# Minibinder mutations at the TcmP interface

The target is the three-Cys-motif partner protein TcmP from Cyclobacteriaceae.

Target sequence: MAVKDLHDKPFDQGTLTKLEIFEKYTQAWIPVFTITKGPEIFIVDFFAGTGYDIDGVAGSPIRILSKILDFAPLLLKYKTTVILHLNEFKKSKLELLKEATTQYILAHPILKKVLKIDFTSLEFEKSFEREYPHIERLPALVFLDQNGVKFLNRTYLSKLEKTRVTDFLYFVSTSYLKRFRDTPEFKAMGIEMDFITKNPFRFIHQSLLDILRSWLPISSQLKLYPFTIKKPSGIYGLVFGASHPAAVVKFLEIAWKQNELNGSANFDIDEDLNKGQIDLFAGKMLTKKELFQRNLEEGVLSGEVKSNVEAFFFTLDRGHIPIHAKEVLDRLKKDKRVDYRSSSPLITYDNVCKNKLKQDYLLIKKR

Starting binder: MKKIEDLTREELIDYIIFKLADISSDFDEIYENVKDEVSSYEEFYEKYFFPMLDEAIEDELADMTTEQKEEYKKMLVS

Computed backbone of the complex, before any changes:
Amino acid sequence: MAVKDLHDKPFDQGTLTKLEIFEKYTQAWIPVFTITKGPEIFIVDFFAGTGYDIDGVAGSPIRILSKILDFAPLLLKYKTTVILHLNEFKKSKLELLKEATTQYILAHPILKKVLKIDFTSLEFEKSFEREYPHIERLPALVFLDQNGVKFLNRTYLSKLEKTRVTDFLYFVSTSYLKRFRDTPEFKAMGIEMDFITKNPFRFIHQSLLDILRSWLPISSQLKLYPFTIKKPSGIYGLVFGASHPAAVVKFLEIAWKQNELNGSANFDIDEDLNKGQIDLFAGKMLTKKELFQRNLEEGVLSGEVKSNVEAFFFTLDRGHIPIHAKEVLDRLKKDKRVDYRSSSPLITYDNVCKNKLKQDYLLIKKR
Amino acid sequence: MKKIEDLTREELIDYIIFKLADISSDFDEIYENVKDEVSSYEEFYEKYFFPMLDEAIEDELADMTTEQKEEYKKMLVS
């Protein structure tokens, strides 16, 4: 069982949700940069692990390989090579990883034509320094998949922000933040624990994103989005980072498909299943989507949100997908509260970003 | 609309980028829907995936003149 030398436990459901998001985003990512930005694209996993769990379920390195394999004919057609770097600090885990990846490539020889793969066994800091020249110069997809907080640092975030052609997926243990707040490593990060403890613990990951966003320059185009993952061992979180609106829309679509209730957690983090019911004494409590849609409606009717372009980014900035905004604008026009020239509100990526269409939303006043 | 000669490289890429991301994110579903109609991965690509990709690119370019399409295609392969 050479390709199935494994962790001593199967992956839990939280880990599987993370890996599915990684895989789905990698699937969306590879063809875009193969066609538009070749001849080389870069993928790095700084905490690669062993490849498989004890039941033979693929981890991130094997899932990345499987997506490269899926697109090998496309890579050949566009003469593009995927450069893949896998770092695993524990040498014993690295040997299992090398064995697993070698067997995978031997089973699928076409990978030798489209893939350049290498390995290191370095501490994160040295691995990041070594690979940063590739991240800086190539279209890059960066995986920071650790049970810790080493990437949680102004310097590393700043370095990724400066590259502009980098998407990243950072997996963090936010339970670690609460449990180990007094450690030297954590204190060196400069994180204010008062900010983290002011909200219910289930929101600790979202609070962390507000800190990360505060570290970005005001002019930065880098956007950060959460997906909170509840595991038996605690609260974890995925931080997605990208600058291009197409990447943002695609990630949010993946996230909302993972959980239609909230698009930001693998559980009912907002307790919305108890909200859709009408309470004759307390009134109706709004779900996350309904609250967003009310806020957009209020923004349009007040004149804060005046156009399709403003509504599109208002929507993305709040972690919602364009269809959520379209529902609001369609209703406002049907109810004769708002008018606009086109038959649609023009609120898709193609309308706003590709074709750069502008359409004002005109308020209809009562007589 | 900007003329194609006035577009930056980033703007030219934007003509196709989201459609490509959309098709690629659906790759597994596309394959599963037709896997019984093909005998190999090569046949899947030749019969279904490359034609779908080519059609999507042509649809994104549909508002361009022949000259604009030729210039855009040159930029992609350079």

Binding has not been measured, and all structures and outcomes here are computed predictions.

## The margins of the interface

What does D26P do to the starting binder, the first template?

It scores far below the template. Binder Asp26, in helix 1, only grazes target Gln27, yet with proline the binder cannot be placed reliably. Proline lacks a backbone NH and may distort the helix beside residues that do engage the target.

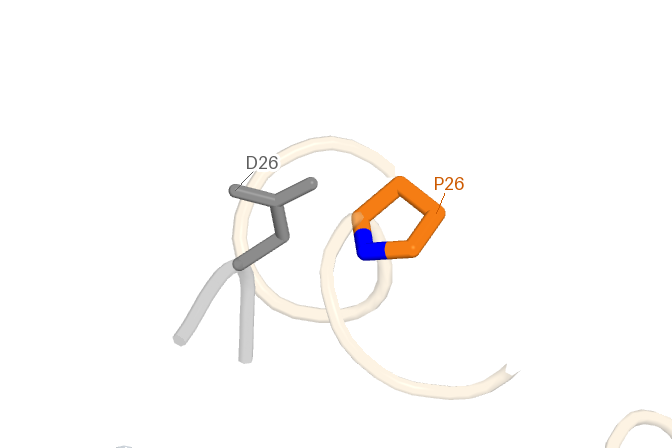
D26P laid onto the template's pose, with the old side chain gray and the new one orange; target residues, blue in other close-ups, are too distant to draw. The close-ups each come from a single predicted structure, whose polar contacts are dashed; the description keeps to bonds found in a majority of the models.

How does F49H, in helix 2, fare?

Predicted binding is much weaker. Binder Phe49 has no consistent target contact and the variant's placement is uncertain, so contacts do not explain the result. The more polar histidine may disturb the binder's own packing.

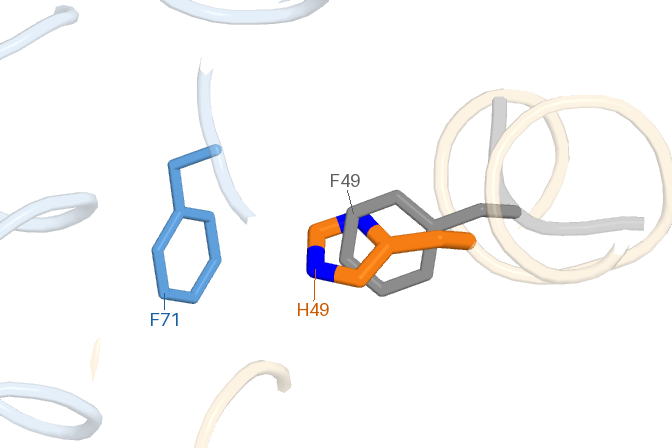
F49H beside target Phe71.

What about R9Q, early in helix 1?

The calculation strongly disfavors it. Binder Arg9 just brushes target Thr36, and no dependable complex emerges with glutamine. Arginine's reach or charge may matter, though so light a contact leaves the cause unclear.

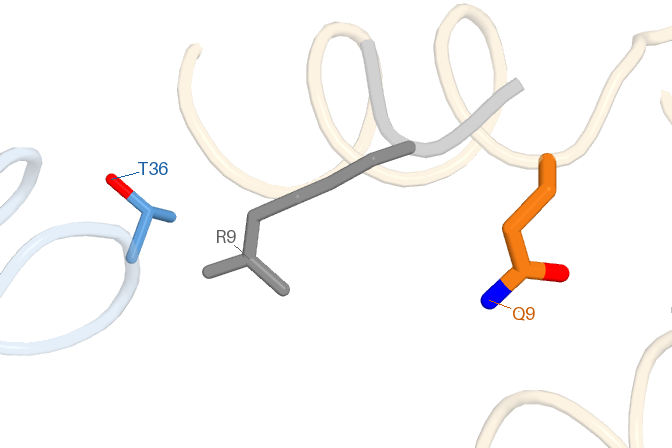
R9Q overlaid on the template's pose, with target Thr36.

## The contact faces of helices 1 and 2

What follows from S25N in helix 1?

It is predicted to weaken binding greatly. Binder Ser25 hydrogen-bonds to target Gln27 through its backbone, and also rests against and hydrogen-bonds to target Lys250. The variant has no clear binding mode, perhaps because asparagine is too bulky here.

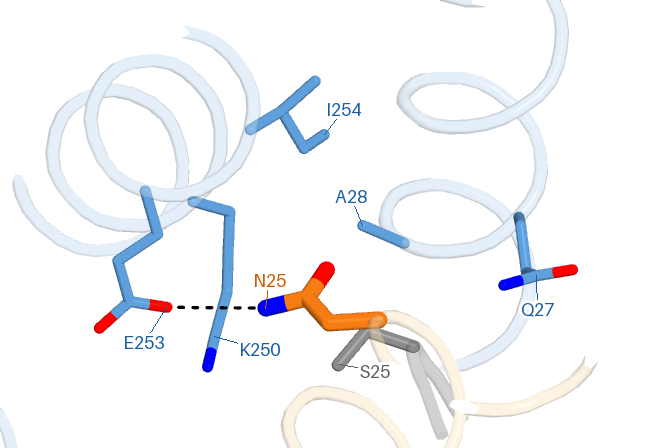
S25N among target Gln27, Ala28, Lys250, Glu253 and Ile254.

How does F18W, also in helix 1, compare?

This variant scores far below the template. Binder Phe18 lies against a hydrophobic patch formed by target Ala246, Val249 and Tyr349. With tryptophan the complex is uncertain, suggesting that the larger ring system does not fit.

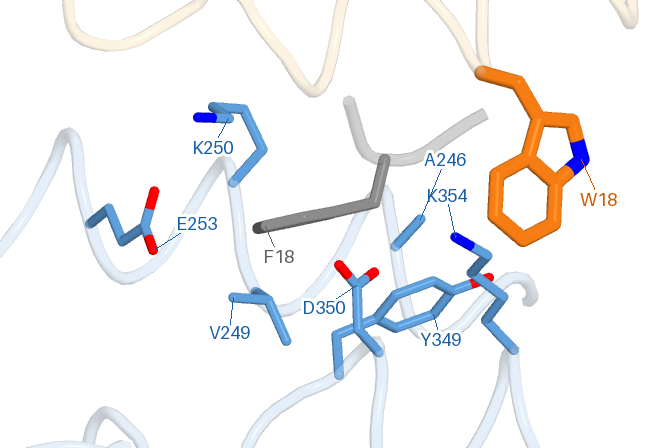
F18W on the template's pose, near target Ala246, Val249, Lys250 and Tyr349.

What is the effect of Y45I in helix 2?

Predicted binding is far weaker. Binder Tyr45 leans on target Pro73 and hydrogen-bonds to the backbone of target Asp70, whereas the variant finds no reliable position. Isoleucine removes both hydroxyl and ring, and its branched shape probably covers proline less well.

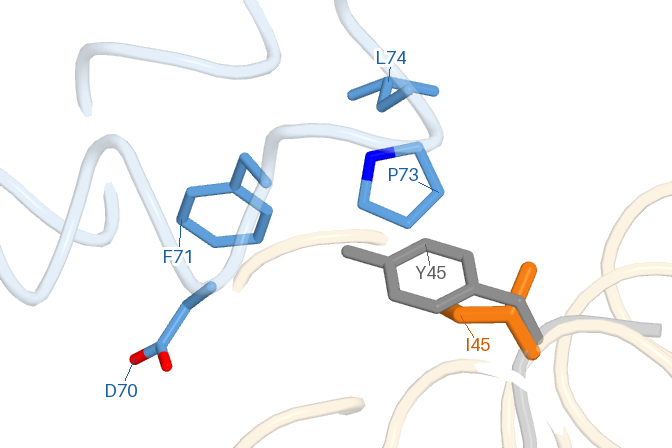
Y45I on the template's pose, with target Asp70, Phe71, Pro73 and Leu74.

What happens with D14A in helix 1?

It is heavily disfavored by the calculation. Binder Asp14 hydrogen-bonds to target His244, which alanine's methyl group cannot do. The variant's placement is unresolved, so this polar link may help orient the helix.

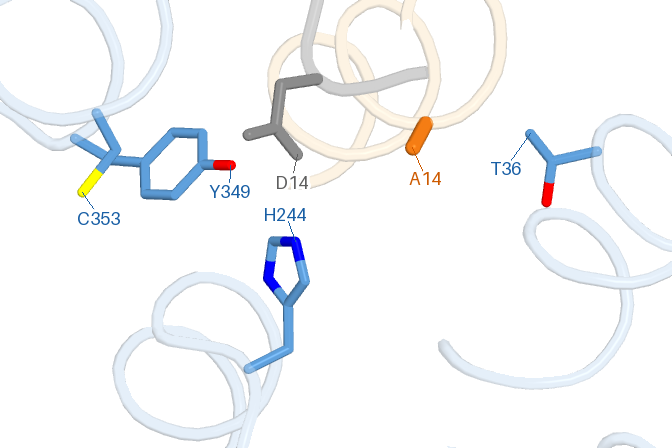
D14A on the template's pose, with target Thr36, His244, Tyr349 and Cys353.

Where does A21T, further along helix 1, rank?

It scores far below the template. Binder Ala21 makes glancing contact with target Ala28, Val32 and Lys250, and threonine yields no trustworthy complex. Its branched side chain may crowd this spot, and it is generally less suited to helices.

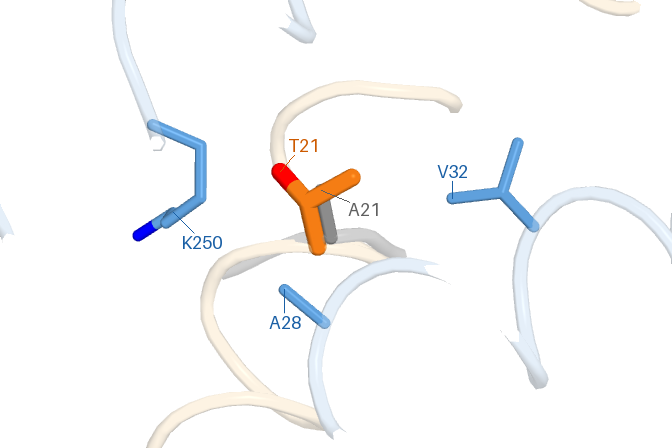
A21T near target Ala28, Val32 and Lys250.

What does Y15R do in the same helix?

It is predicted to strengthen binding, and the variant becomes the template. Binder Arg15 lies against target Lys354 as tyrosine does, while binder Phe49 gains contact with target Phe71. Arginine and lysine are both positive, so attraction between them is no explanation; a subtle shift in the binder's seating may be.

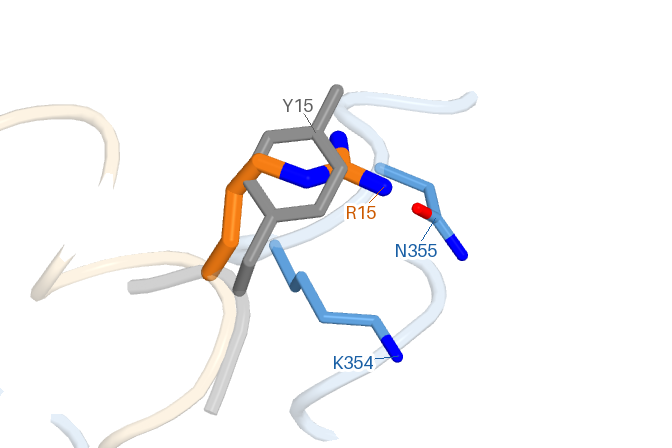
Y15R beside target Lys354 and Asn355.

## The aromatic contacts

With Arg15 in place, how does F50M in helix 2 fare?

Predicted binding is much weaker. Binder Phe50 spans target Pro73, Leu74 and Lys77; methionine keeps the proline and leucine but loses the lysine. A broad, rigid ring probably covers this surface, including lysine's hydrocarbon stem, better than a flexible chain.

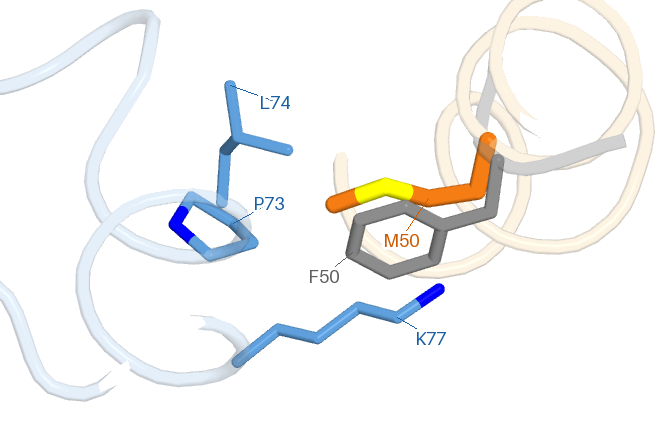
F50M against target Pro73, Leu74 and Lys77.

What comes of Y45F?

It scores about level with the template and is not kept. Binder Phe45 loses the hydrogen bond to the target's Asp70 backbone, retains Pro73 and adds Phe71. Taken with Y45I, this suggests that the ring matters more than the hydroxyl.

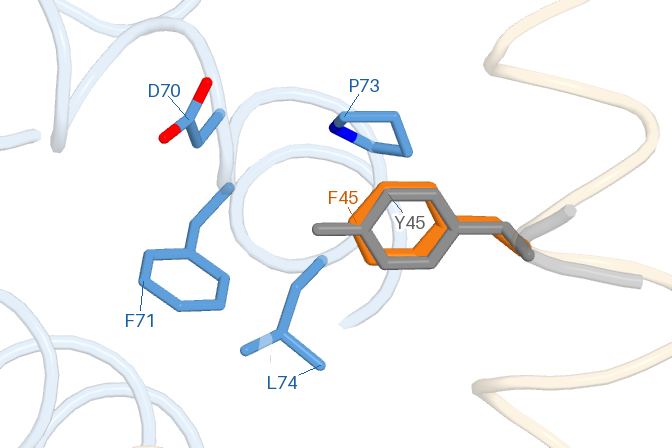
Y45F with target Asp70, Phe71, Pro73 and Leu74.

And F18I, back in helix 1?

It is predicted to weaken binding. Binder Ile18 meets the same target residues as phenylalanine: Ala246, Val249, Lys250 and Tyr349. Binder Ile13 and Ile17 even gain contacts with target Lys37 and Tyr349, respectively, so the contacts alone do not explain the drop. With tryptophan also disfavored, the patch seems to prefer phenylalanine's size and shape.

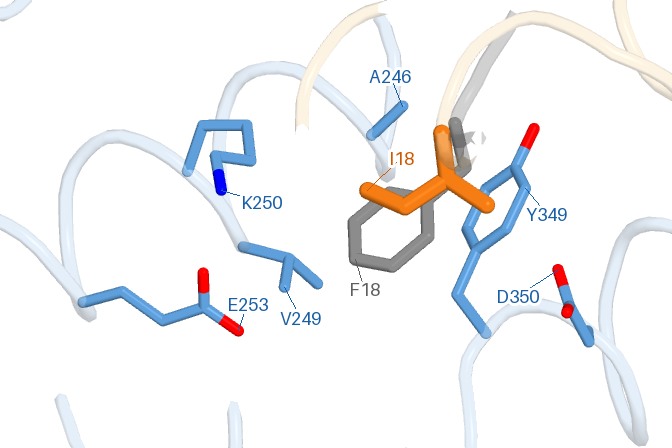
F18I near target Ala246, Val249, Lys250 and Tyr349.

## Around target Thr36, Asp70 and Gln27

What does I13D, in helix 1, change?

The variant scores above the template and replaces it. Binder Asp13 keeps isoleucine's contact with target Thr36. Elsewhere, binder Leu20 reaches target Val32, and binder Leu76, in helix 3, settles against target Ile35 and Tyr78. The gain may come from this added hydrophobic packing, or from an acidic group near target Lys37, though no salt bridge to it appears in this variant.

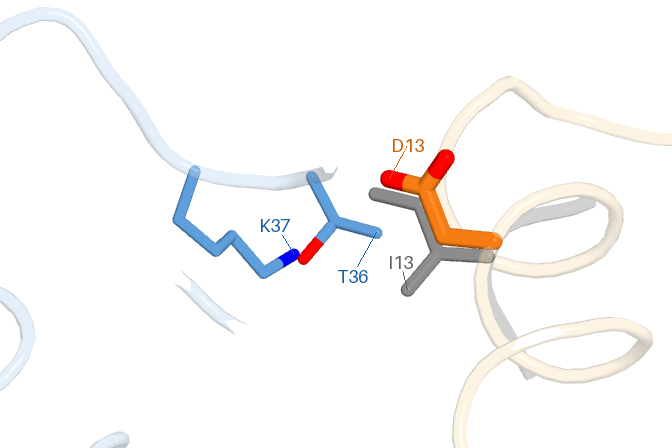
I13D beside target Thr36 and Lys37.

How does Y45F behave on the template carrying Asp13 and Arg15?

Predicted binding is essentially unchanged, so Tyr45 stays. Phenylalanine again holds target Pro73 and gives up the bond to the Asp70 backbone. Binder Tyr41 shifts its own hydrogen bond from target Asp70's side chain to that backbone, possibly compensating. Binder Asp13 also forms a salt bridge with target Lys37, and binder Ile16 meets target Thr36, without net benefit.

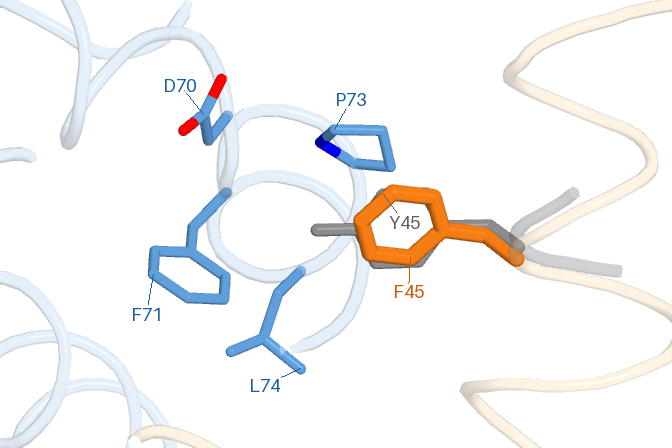
Y45F near target Asp70, Phe71, Pro73 and Leu74.

What is the result of D28E in helix 1?

It scores about the same and is not carried forward. Like binder Asp28, glutamate forms a salt bridge with target Lys67 and sits near the negative Asp70. Its longer reach adds a salt bridge to target Lys24 and a hydrogen bond to target Gln27, while binder Asp13 pairs with target Lys37. It also approaches target Glu23, and that repulsion may offset the additions.

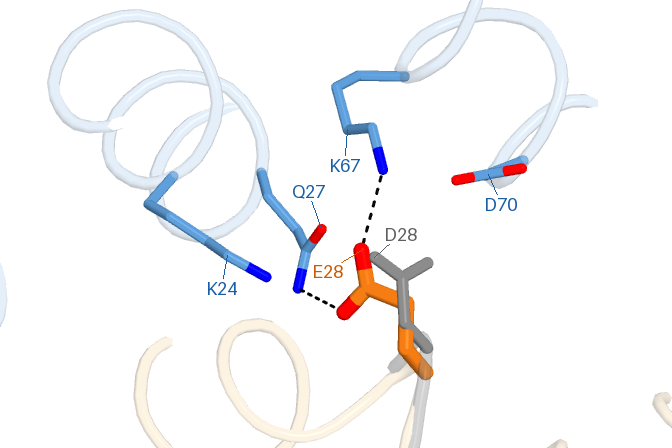
D28E among target Lys24, Gln27, Lys67 and Asp70.

How does S24G, in helix 1, compare?

The calculation favors it, making this variant the template. Binder Ser24 touches target Pro31 and hydrogen-bonds to the backbones of target Gln27 and Ala28; glycine keeps only the bond from its own backbone to Gln27. Binder Arg15 regains target Lys354, binder Ile16 meets target Thr36, and binder Tyr41 moves its hydrogen bond to the target's Asp70 backbone. Binder Asp28 loses its salt bridge with target Lys67. Removing the side chain may let the helix seat better, although the contacts give no definite explanation.

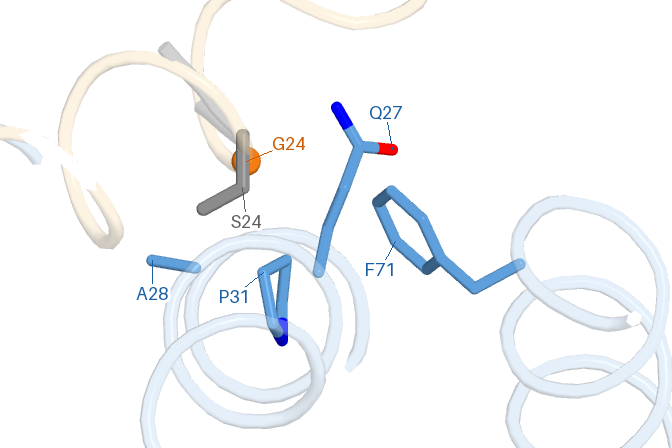
S24G with target Gln27, Ala28, Pro31 and Phe71.

## The whole interface

The best design combines I13D, Y15R and S24G. It scores far above the start, and its interface is predicted with confidence.

Final binder: MKKIEDLTREELDDRIIFKLADIGSDFDEIYENVKDEVSSYEEFYEKYFFPMLDEAIEDELADMTTEQKEEYKKMLVS

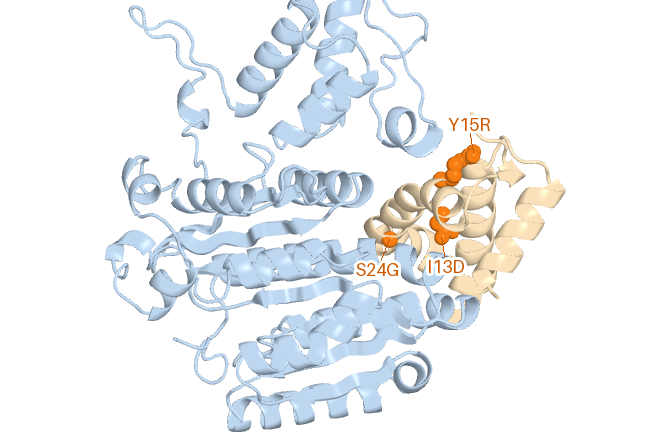
The final complex, with the target pale blue, the binder pale orange and the mutated positions 13, 15 and 24 as orange spheres.

What does TcmP want from a binder?

The predictions favor a hydrophobic face on helix 1: Phe18 on target Ala246, Val249 and Tyr349, with Ile17 and Leu20 around target Val32. On helix 2 they favor aromatic rings, with tyrosine or phenylalanine at 45 against target Pro73, and Phe50 across target Pro73, Leu74 and Lys77.

Among the binder's polar residues, they favor Asp14 bonded to target His244, Arg9 and Asp13 near target Thr36, and Arg15 beside target Lys354. Small residues, Ala21, Gly24 and Ser25, are preferred where helix 1 passes target Gln27 and Ala28.

They disfavor added bulk at binder positions 21 and 25, tryptophan or isoleucine at 18, loss of the ring at 45 or 50, and Gln9, Ala14, Pro26 or His49. Extra polar contacts, as with Glu28, do not by themselves make predicted binding stronger.